# Variants of a minibinder against the molybdopterin synthase sulfur carrier subunit

The target was the molybdopterin synthase sulfur carrier subunit from Strongyloidea.

Target sequence: MGEEVEVRVLFFGKARELMECEEVKTRLPRVLPYEKLKEMIFTQLFEALNCISASCVLAVDLKYANKDEIVKLNPLSEIAVIPPLSGG

Starting binder sequence: SNAFLDALGLSGPEQFLVILENHMRLMRRELARLRRAAAAAGGAEAADLRRRIRNVEQYIADLQSVHDYYGRRR

Predicted starting complex, target first:
């Protein structure tokens, strides 16, 4: 479905430096694959972050998202763009 | 997911903080190792090690800022 929801995106570390702010609100599909979410965050919505797309991870609602996961968002959701936490 | 933390019954948010804390601890150990190596090295090797030290210091600071934000909200 193409239904969208407005959510908070929070930036930490290098992402915060590149965006020059701590957070923004943006509209995203309510349901989407994790990999599509990364594509939207790092290439479509926040072009300043493109150069670090391979090194950052996303946490959705205080949980690490798995690469094979379908992400479900709601109006109170927040997405954190954070430095990588492991060798993987 | 972390099987150990799942077995302890930690929620997703609780696991997030624990994983972050453990990773920062590991990175502090790496930083100490790099500092000892840099103190024993000279010339170009020492310069390279000091560059790596600065990178690890910045990374730990970045992780700390994530931890500070979510730790206040627990």
């Amino acid at each position: 479905m193409g239904e969208e929801v407005e959510v908070r995106v929070l930036f930490f570390g290098k992402a915060r430096e590149l965006m020059e702010c701590e957070e923004v609100k943006t509209r995203l599909p309510r349901v989407l694959p994790y990999e599509k979410l990364k594509e939207m965050i790092f290439t479509q919505l926040f072009e300043a972050l493109n150069c670090i797309s391979a090194s950052c991870v996303l946490a959705v609602d205080l949980k690490y998202a798995n690469k094979d996961e379908i992400v479900k968002l709601n109006p109170l959701s927040e997405i954190a763009v954070i430095p990588p936490l492991s060798g993987g | 997911s972390n099987a150990f933390l799942d077995a302890l019954g930690l929620s997703g948010p609780e696991q997030f903080l624990v994983i972050l804390e453990n990773h920062m601890r590991l990175m502090r150990r790496e930083l100490a190792r790099l500092r000892r190596a840099a103190a024993a090295a000279g010339g170009a090797e020492a310069a390279d090690l000091r560059r790596r030290i600065r990178n690890v210091e910045q990374y730990i600071a970045d992780l700390q800022s994530v931890h500070d934000y979510y730790g206040r909200r627990r």

None of these binders was made or assayed; all structures and outcomes are computed predictions.

## R73→L

Binder R73 formed a salt bridge with target E78 while lying near the like charge of target R8. Replacing it with leucine gave a poorer predicted binder, which could not be placed reliably on the target. The salt bridge probably outweighed the repulsion.

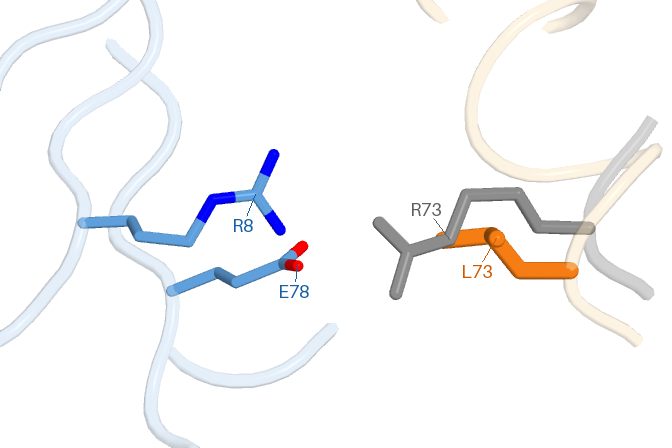
R73→L near target R8 and E78, with the old side chain gray, the new one orange and target residues blue. These views use one predicted model apiece and draw its polar contacts as dashes; the description keeps to bonds found in a majority of the models.

## P13→R and S65→Q

Binder P13 rested against target L62, and S65 only grazed target F12. The variant came out ahead in the prediction and became the parent sequence. R13 kept the proline's contact, while Q65 lay against target F12 and R16 and hydrogen-bonded to the G13 backbone. Glutamine's longer reach may have helped, although neither mutation was tried alone.

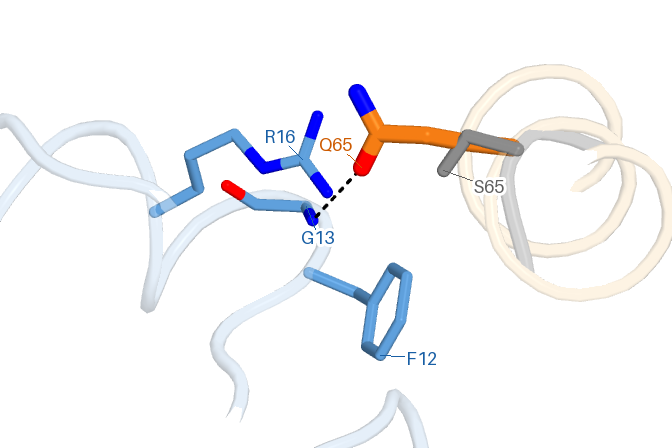
S65→Q with target F12, G13 and R16.

## L63→H and R73→F

In the binder's third helix, L63 contacted target P83 and R73 paired with target E78. This variant underperformed in silico. H63 reached target I82, P83 and L85, but F73 found no stable partner and binder H23 lost target S86. Either the missing polar bonds or a polar ring among nonpolar neighbours could have been responsible.

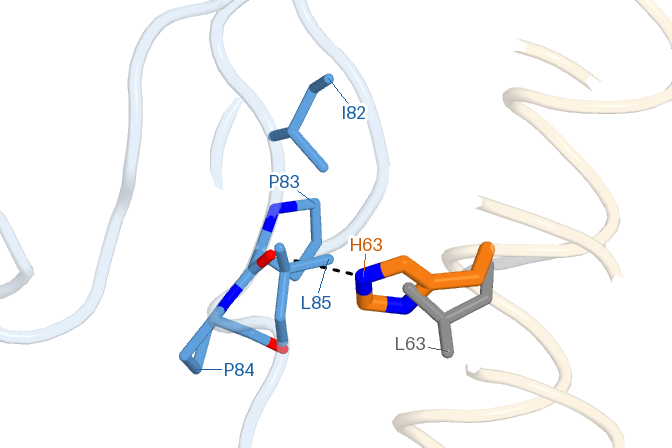
L63→H with target I82, P83, P84 and L85.

## F16→V and D62→Q

Binder F16, in the second helix, sat among target L62, Y64 and I82, while D62 met target G13. The pair was predicted to be strongly deleterious, and the binding geometry became uncertain. Valine was plausibly too small to cover the hydrophobic patch.

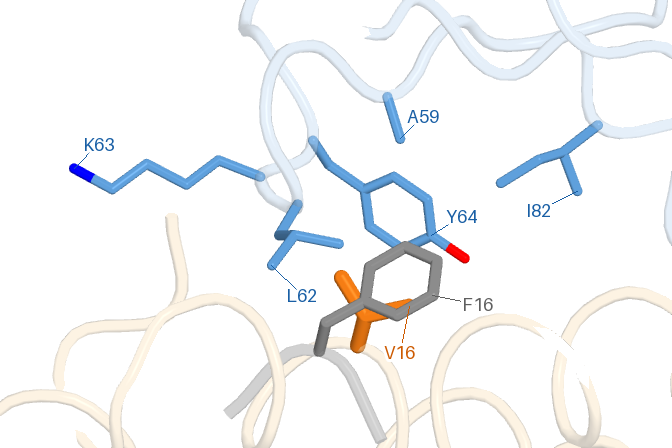
F16→V beside target A59, L62, Y64 and I82.

## H23→E and D62→N

Binder H23 touched target L85 and S86, bonding to the latter's backbone, and D62 lay against target G13. The variant came out behind in the prediction. E23 held no lasting contact, N62 only skimmed target G13 and P83, and binder Y59 lost its hydrogen bond to target P84. This comparison alone could not assign the loss to either mutation.

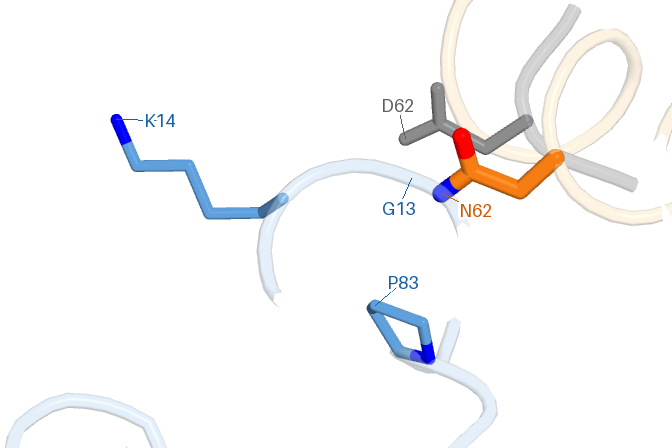
D62→N near target G13, K14 and P83.

## L63→E

Binder L63 leaned on target P83. With glutamate there, the design was expected to be a much weaker binder and had no dependable bound arrangement. Burying a charge against the nonpolar proline ring was the likely cost.

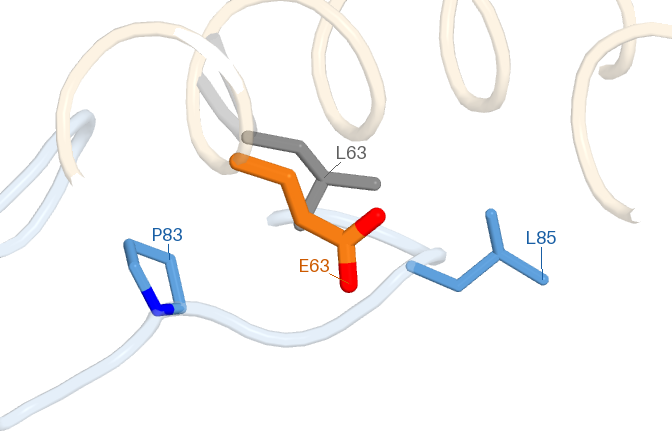
L63→E with target P83 and L85.

## F16→T and H23→I

Binder F16 covered target L62, Y64 and I82, and H23 bonded to the target S86 backbone. The variant fell far behind in the prediction, with its position unresolved. Threonine offers little hydrophobic surface and isoleucine's side chain cannot hydrogen-bond, so both may have contributed.

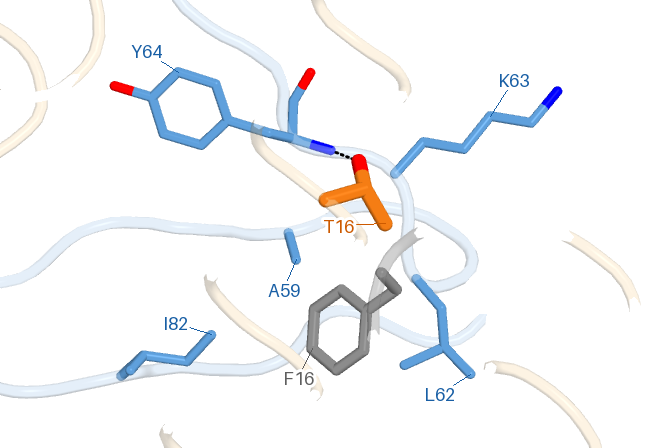
F16→T beside target A59, L62, Y64 and I82.

## L20→W and V66→Y

Binder L20 brushed target Y64 and L85, while V66 nestled against target F12 and I82. The result was a much poorer predicted binder without a well-defined complex. The two large rings may have overcrowded the interface.

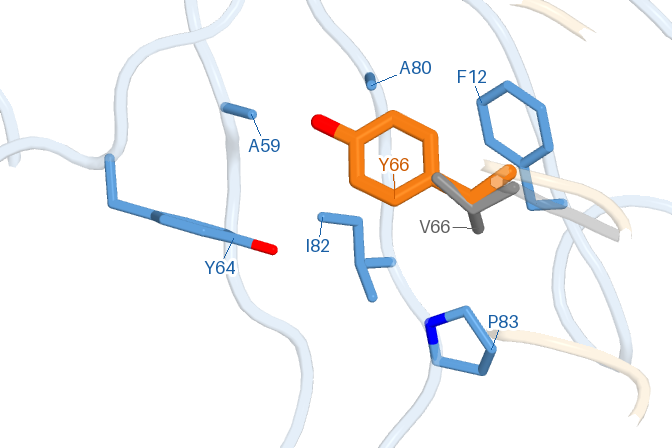
V66→Y among target F12, A80, I82 and P83.

## H23→E

Binder H23, adjoining target L85 and S86, was next changed alone. The variant outperformed by a wide margin in silico and became the parent sequence. E23 retained histidine's contacts and added a hydrogen bond to the target S86 side chain, while binder I19 gained target L85. A carboxylate can accept bonds from both backbone amide and serine hydroxyl, which probably explained the gain. The comparison also implicated D62→N in the earlier pair's loss.

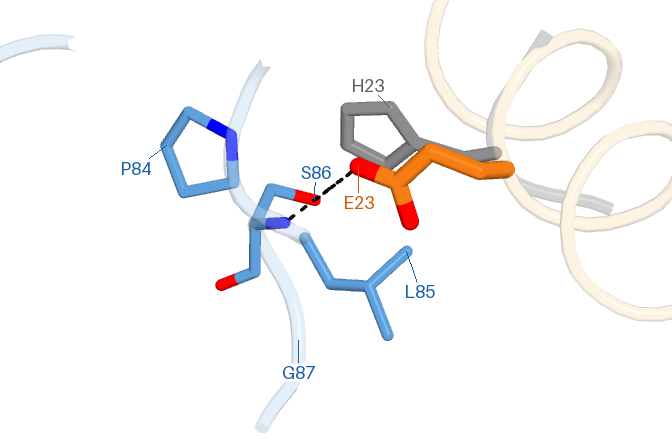
H23→E along the target loop from P84 to G87.

## E23→D and D62→L

Binder E23 now bonded to target S86, and D62 contacted target P83. These mutations were predicted to be highly deleterious, leaving no trustworthy placement. Aspartate may have been too short to reach the loop, though leucine also removed a charge at the interface.

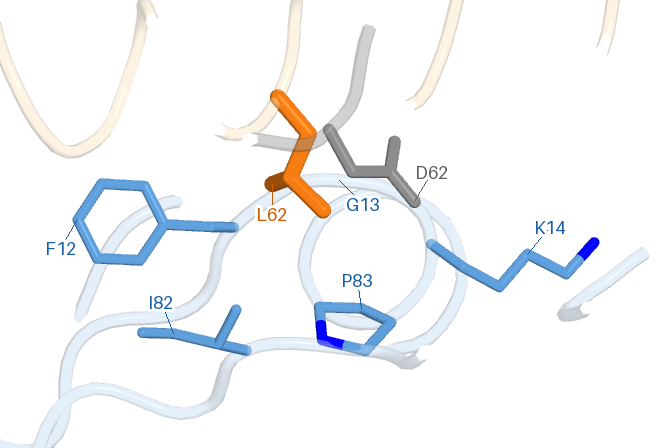
D62→L near target G13, K14 and P83.

## V66→A

Binder V66 fitted against target F12 and I82. Trimming it to alanine produced a far poorer predicted binder whose contacts could not be established. The lost methyl groups presumably left a gap in the hydrophobic packing.

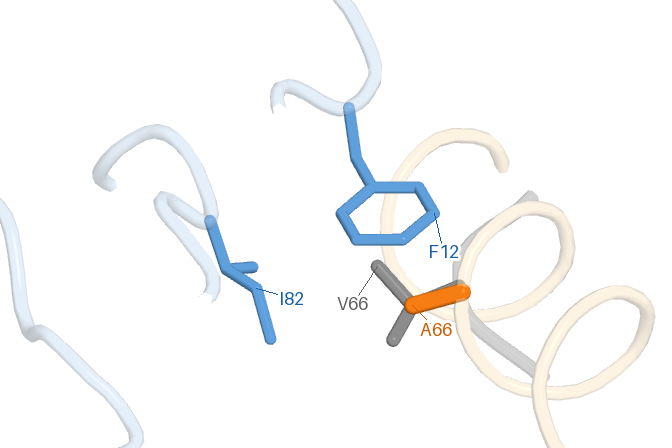
V66→A with target F12 and I82.

## G71→D

Binder G71 had no persistent contact with the target. Aspartate was predicted to be roughly neutral and was not carried forward. D71 likewise found no partner, suggesting a position outside the binding surface.

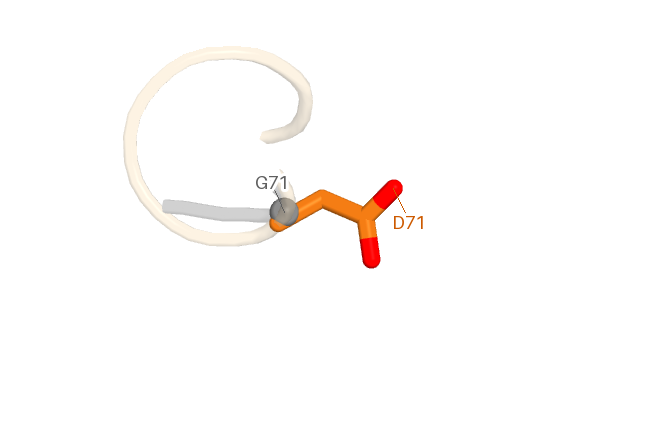
G71→D, with no target residue near enough to draw.

## F16→Y and E23→T

Binder F16 contacted target A59, L62, Y64 and I82, and E23 held target S86. The variant underperformed severely in silico. Y16 lost target Y64, and T23 only grazed the loop, without hydrogen bonds. Threonine's short reach was a likely cause, possibly compounded by tyrosine's hydroxyl in a nonpolar site.

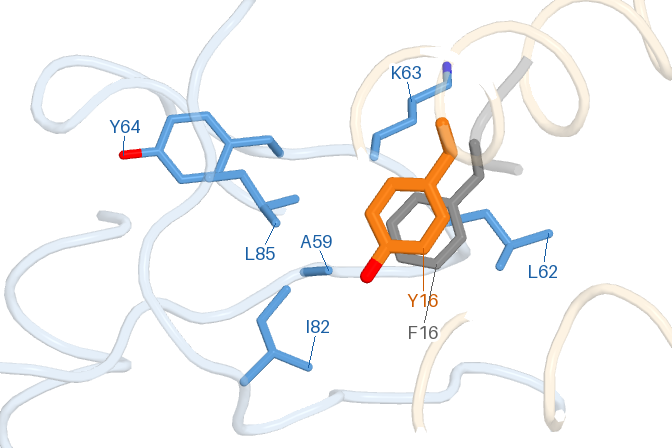
F16→Y beside target A59, L62, Y64 and I82.

## E23→H and D62→R

Binder E23 bonded to both backbone and side chain of target S86, while D62 touched target P83. This variant was expected to be a much weaker binder. R62 formed a salt bridge with target E17, but H23 bonded only to the target L85 backbone. The new ion pair apparently could not compensate for the lost serine bonds.

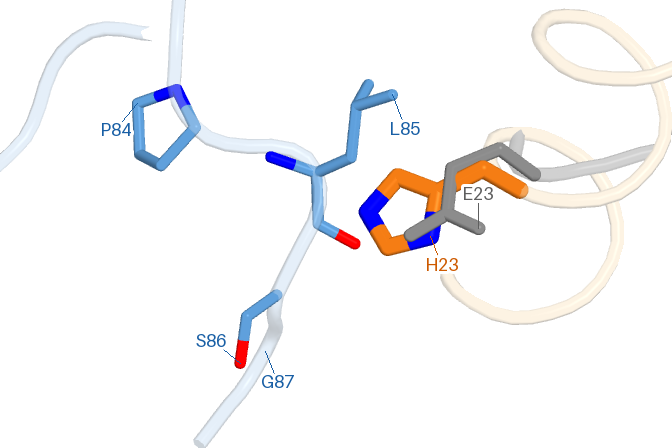
E23→H along the target loop from P84 to G87.

## G12→P and R13→M

Early in the binder's second helix, G12 lightly brushed target L62 and R13 rested on it. The pair was predicted to be beneficial and entered the parent sequence. P12 and M13 made much the same contacts, leaving the gain unexplained by them. Proline may have stiffened the start of the helix, or methionine may have better suited the target leucine.

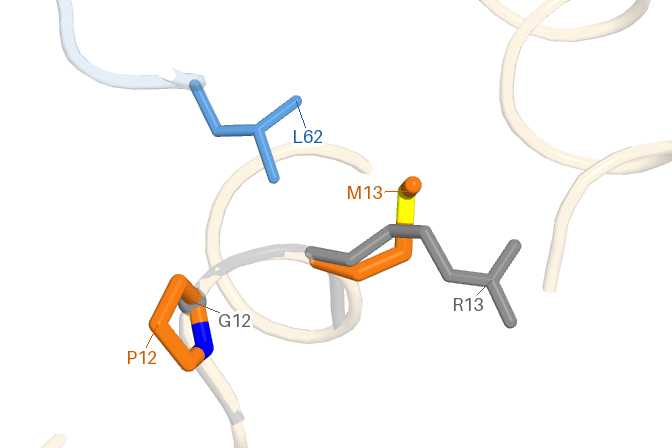
G12→P and R13→M with target L62.

## M27→L and Y59→V

Binder M27 skimmed target S86, while Y59 lay on target P83 and bonded to the P84 backbone. The prediction placed this variant far behind. L27 made no stable contact, and V59 scarcely reached either proline. Losing tyrosine's ring and hydroxyl seemed the likelier cause.

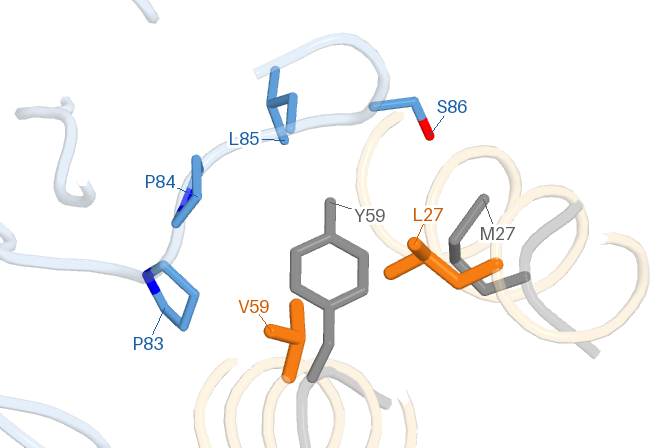
Y59→V and M27→L along target P83 to S86.

## P12→M and L63→I

Binder P12 was at the fringe of target L62, and L63 contacted target P83. A poorer predicted binder resulted. M12 engaged target L62 and K63, but I63 left target P83, and binder I19 and E23 lost target L85. The altered branching or the missing proline may have shifted the helices.

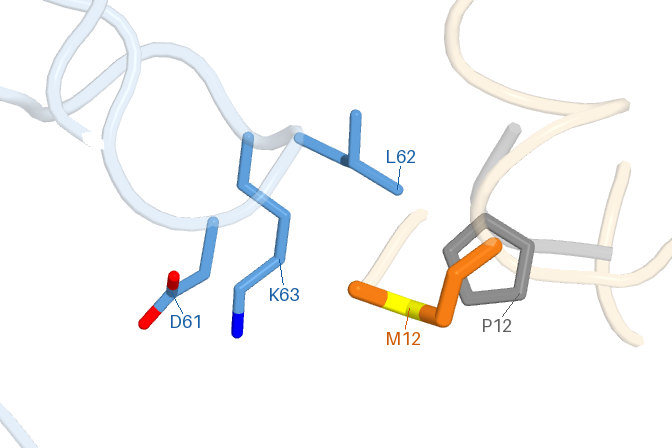
P12→M near target D61, L62 and K63.

## Y59→F and V66→L

Binder Y59 bonded to the target P84 backbone, and V66 met target F12 and I82. Together the mutations were predicted to be strongly deleterious. F59 touched target P84 and L85 without a hydrogen bond; L66 kept valine's partners, but binder F16 lost target I82. Both the absent hydroxyl and leucine's extra bulk were plausible causes.

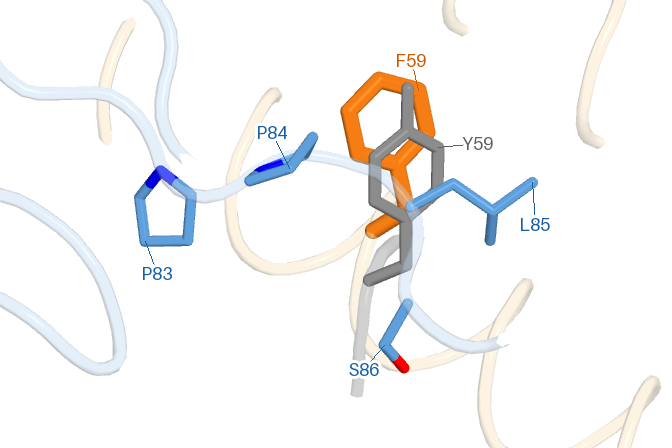
Y59→F along target P83 to S86.

## M13→V and F16→M

Binder M13 lay against target L62, and F16 spanned target A59, L62, Y64 and I82. The variant underperformed in silico. V13 hardly reached its partner, and M16 kept only target L62 and Y64, suggesting that neither covered the patch as well.

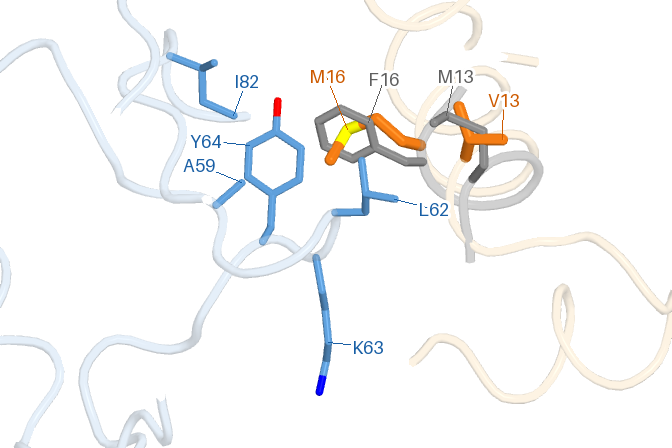
F16→M and M13→V beside target A59, L62, Y64 and I82.

## G12→P, P13→M, H23→E and S65→Q combined

The best design overall carried these four changes. It was a far better predicted binder than the start, with a confidently modelled interface.

Final binder sequence: SNAFLDALGLSPMEQFLVILENEMRLMRRELARLRRAAAAAGGAEAADLRRRIRNVEQYIADLQQVHDYYGRRR

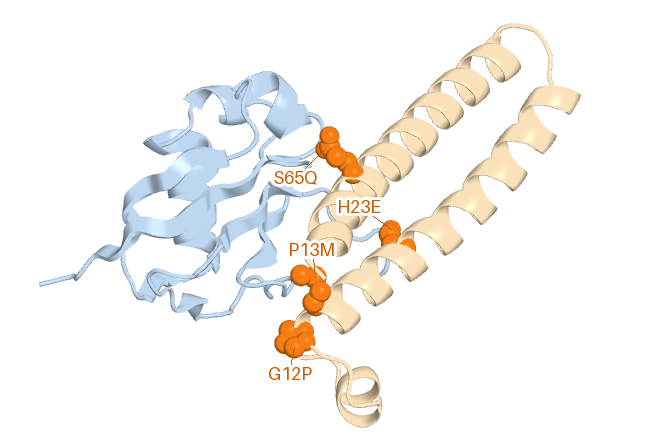
The final complex, with the target pale blue, the binder pale orange and side chains differing from the start as orange spheres.

The predictions favored a closely fitted hydrophobic centre: phenylalanine at binder position 16 over target A59, L62, Y64 and I82, valine at 66 against target F12 and I82, and leucine at 63 on target P83. Binder P12 and M13 were favored as a pair beside target L62. Binder I19, Y69 and Y70 also lined the interface but were never varied.

Around this centre, the predictions preferred side chains long enough to make polar bonds: most clearly glutamate at binder position 23 for target S86, and arginine at 73 for target E78. Paired mutations also supported tyrosine at 59 and glutamine at 65, which bonded to the target backbone at P84 and G13. The predictions argued against a negative charge at binder position 63 or a smaller residue at 66 and, less directly, against replacing binder F16 or D62, shortening E23 or enlarging V66.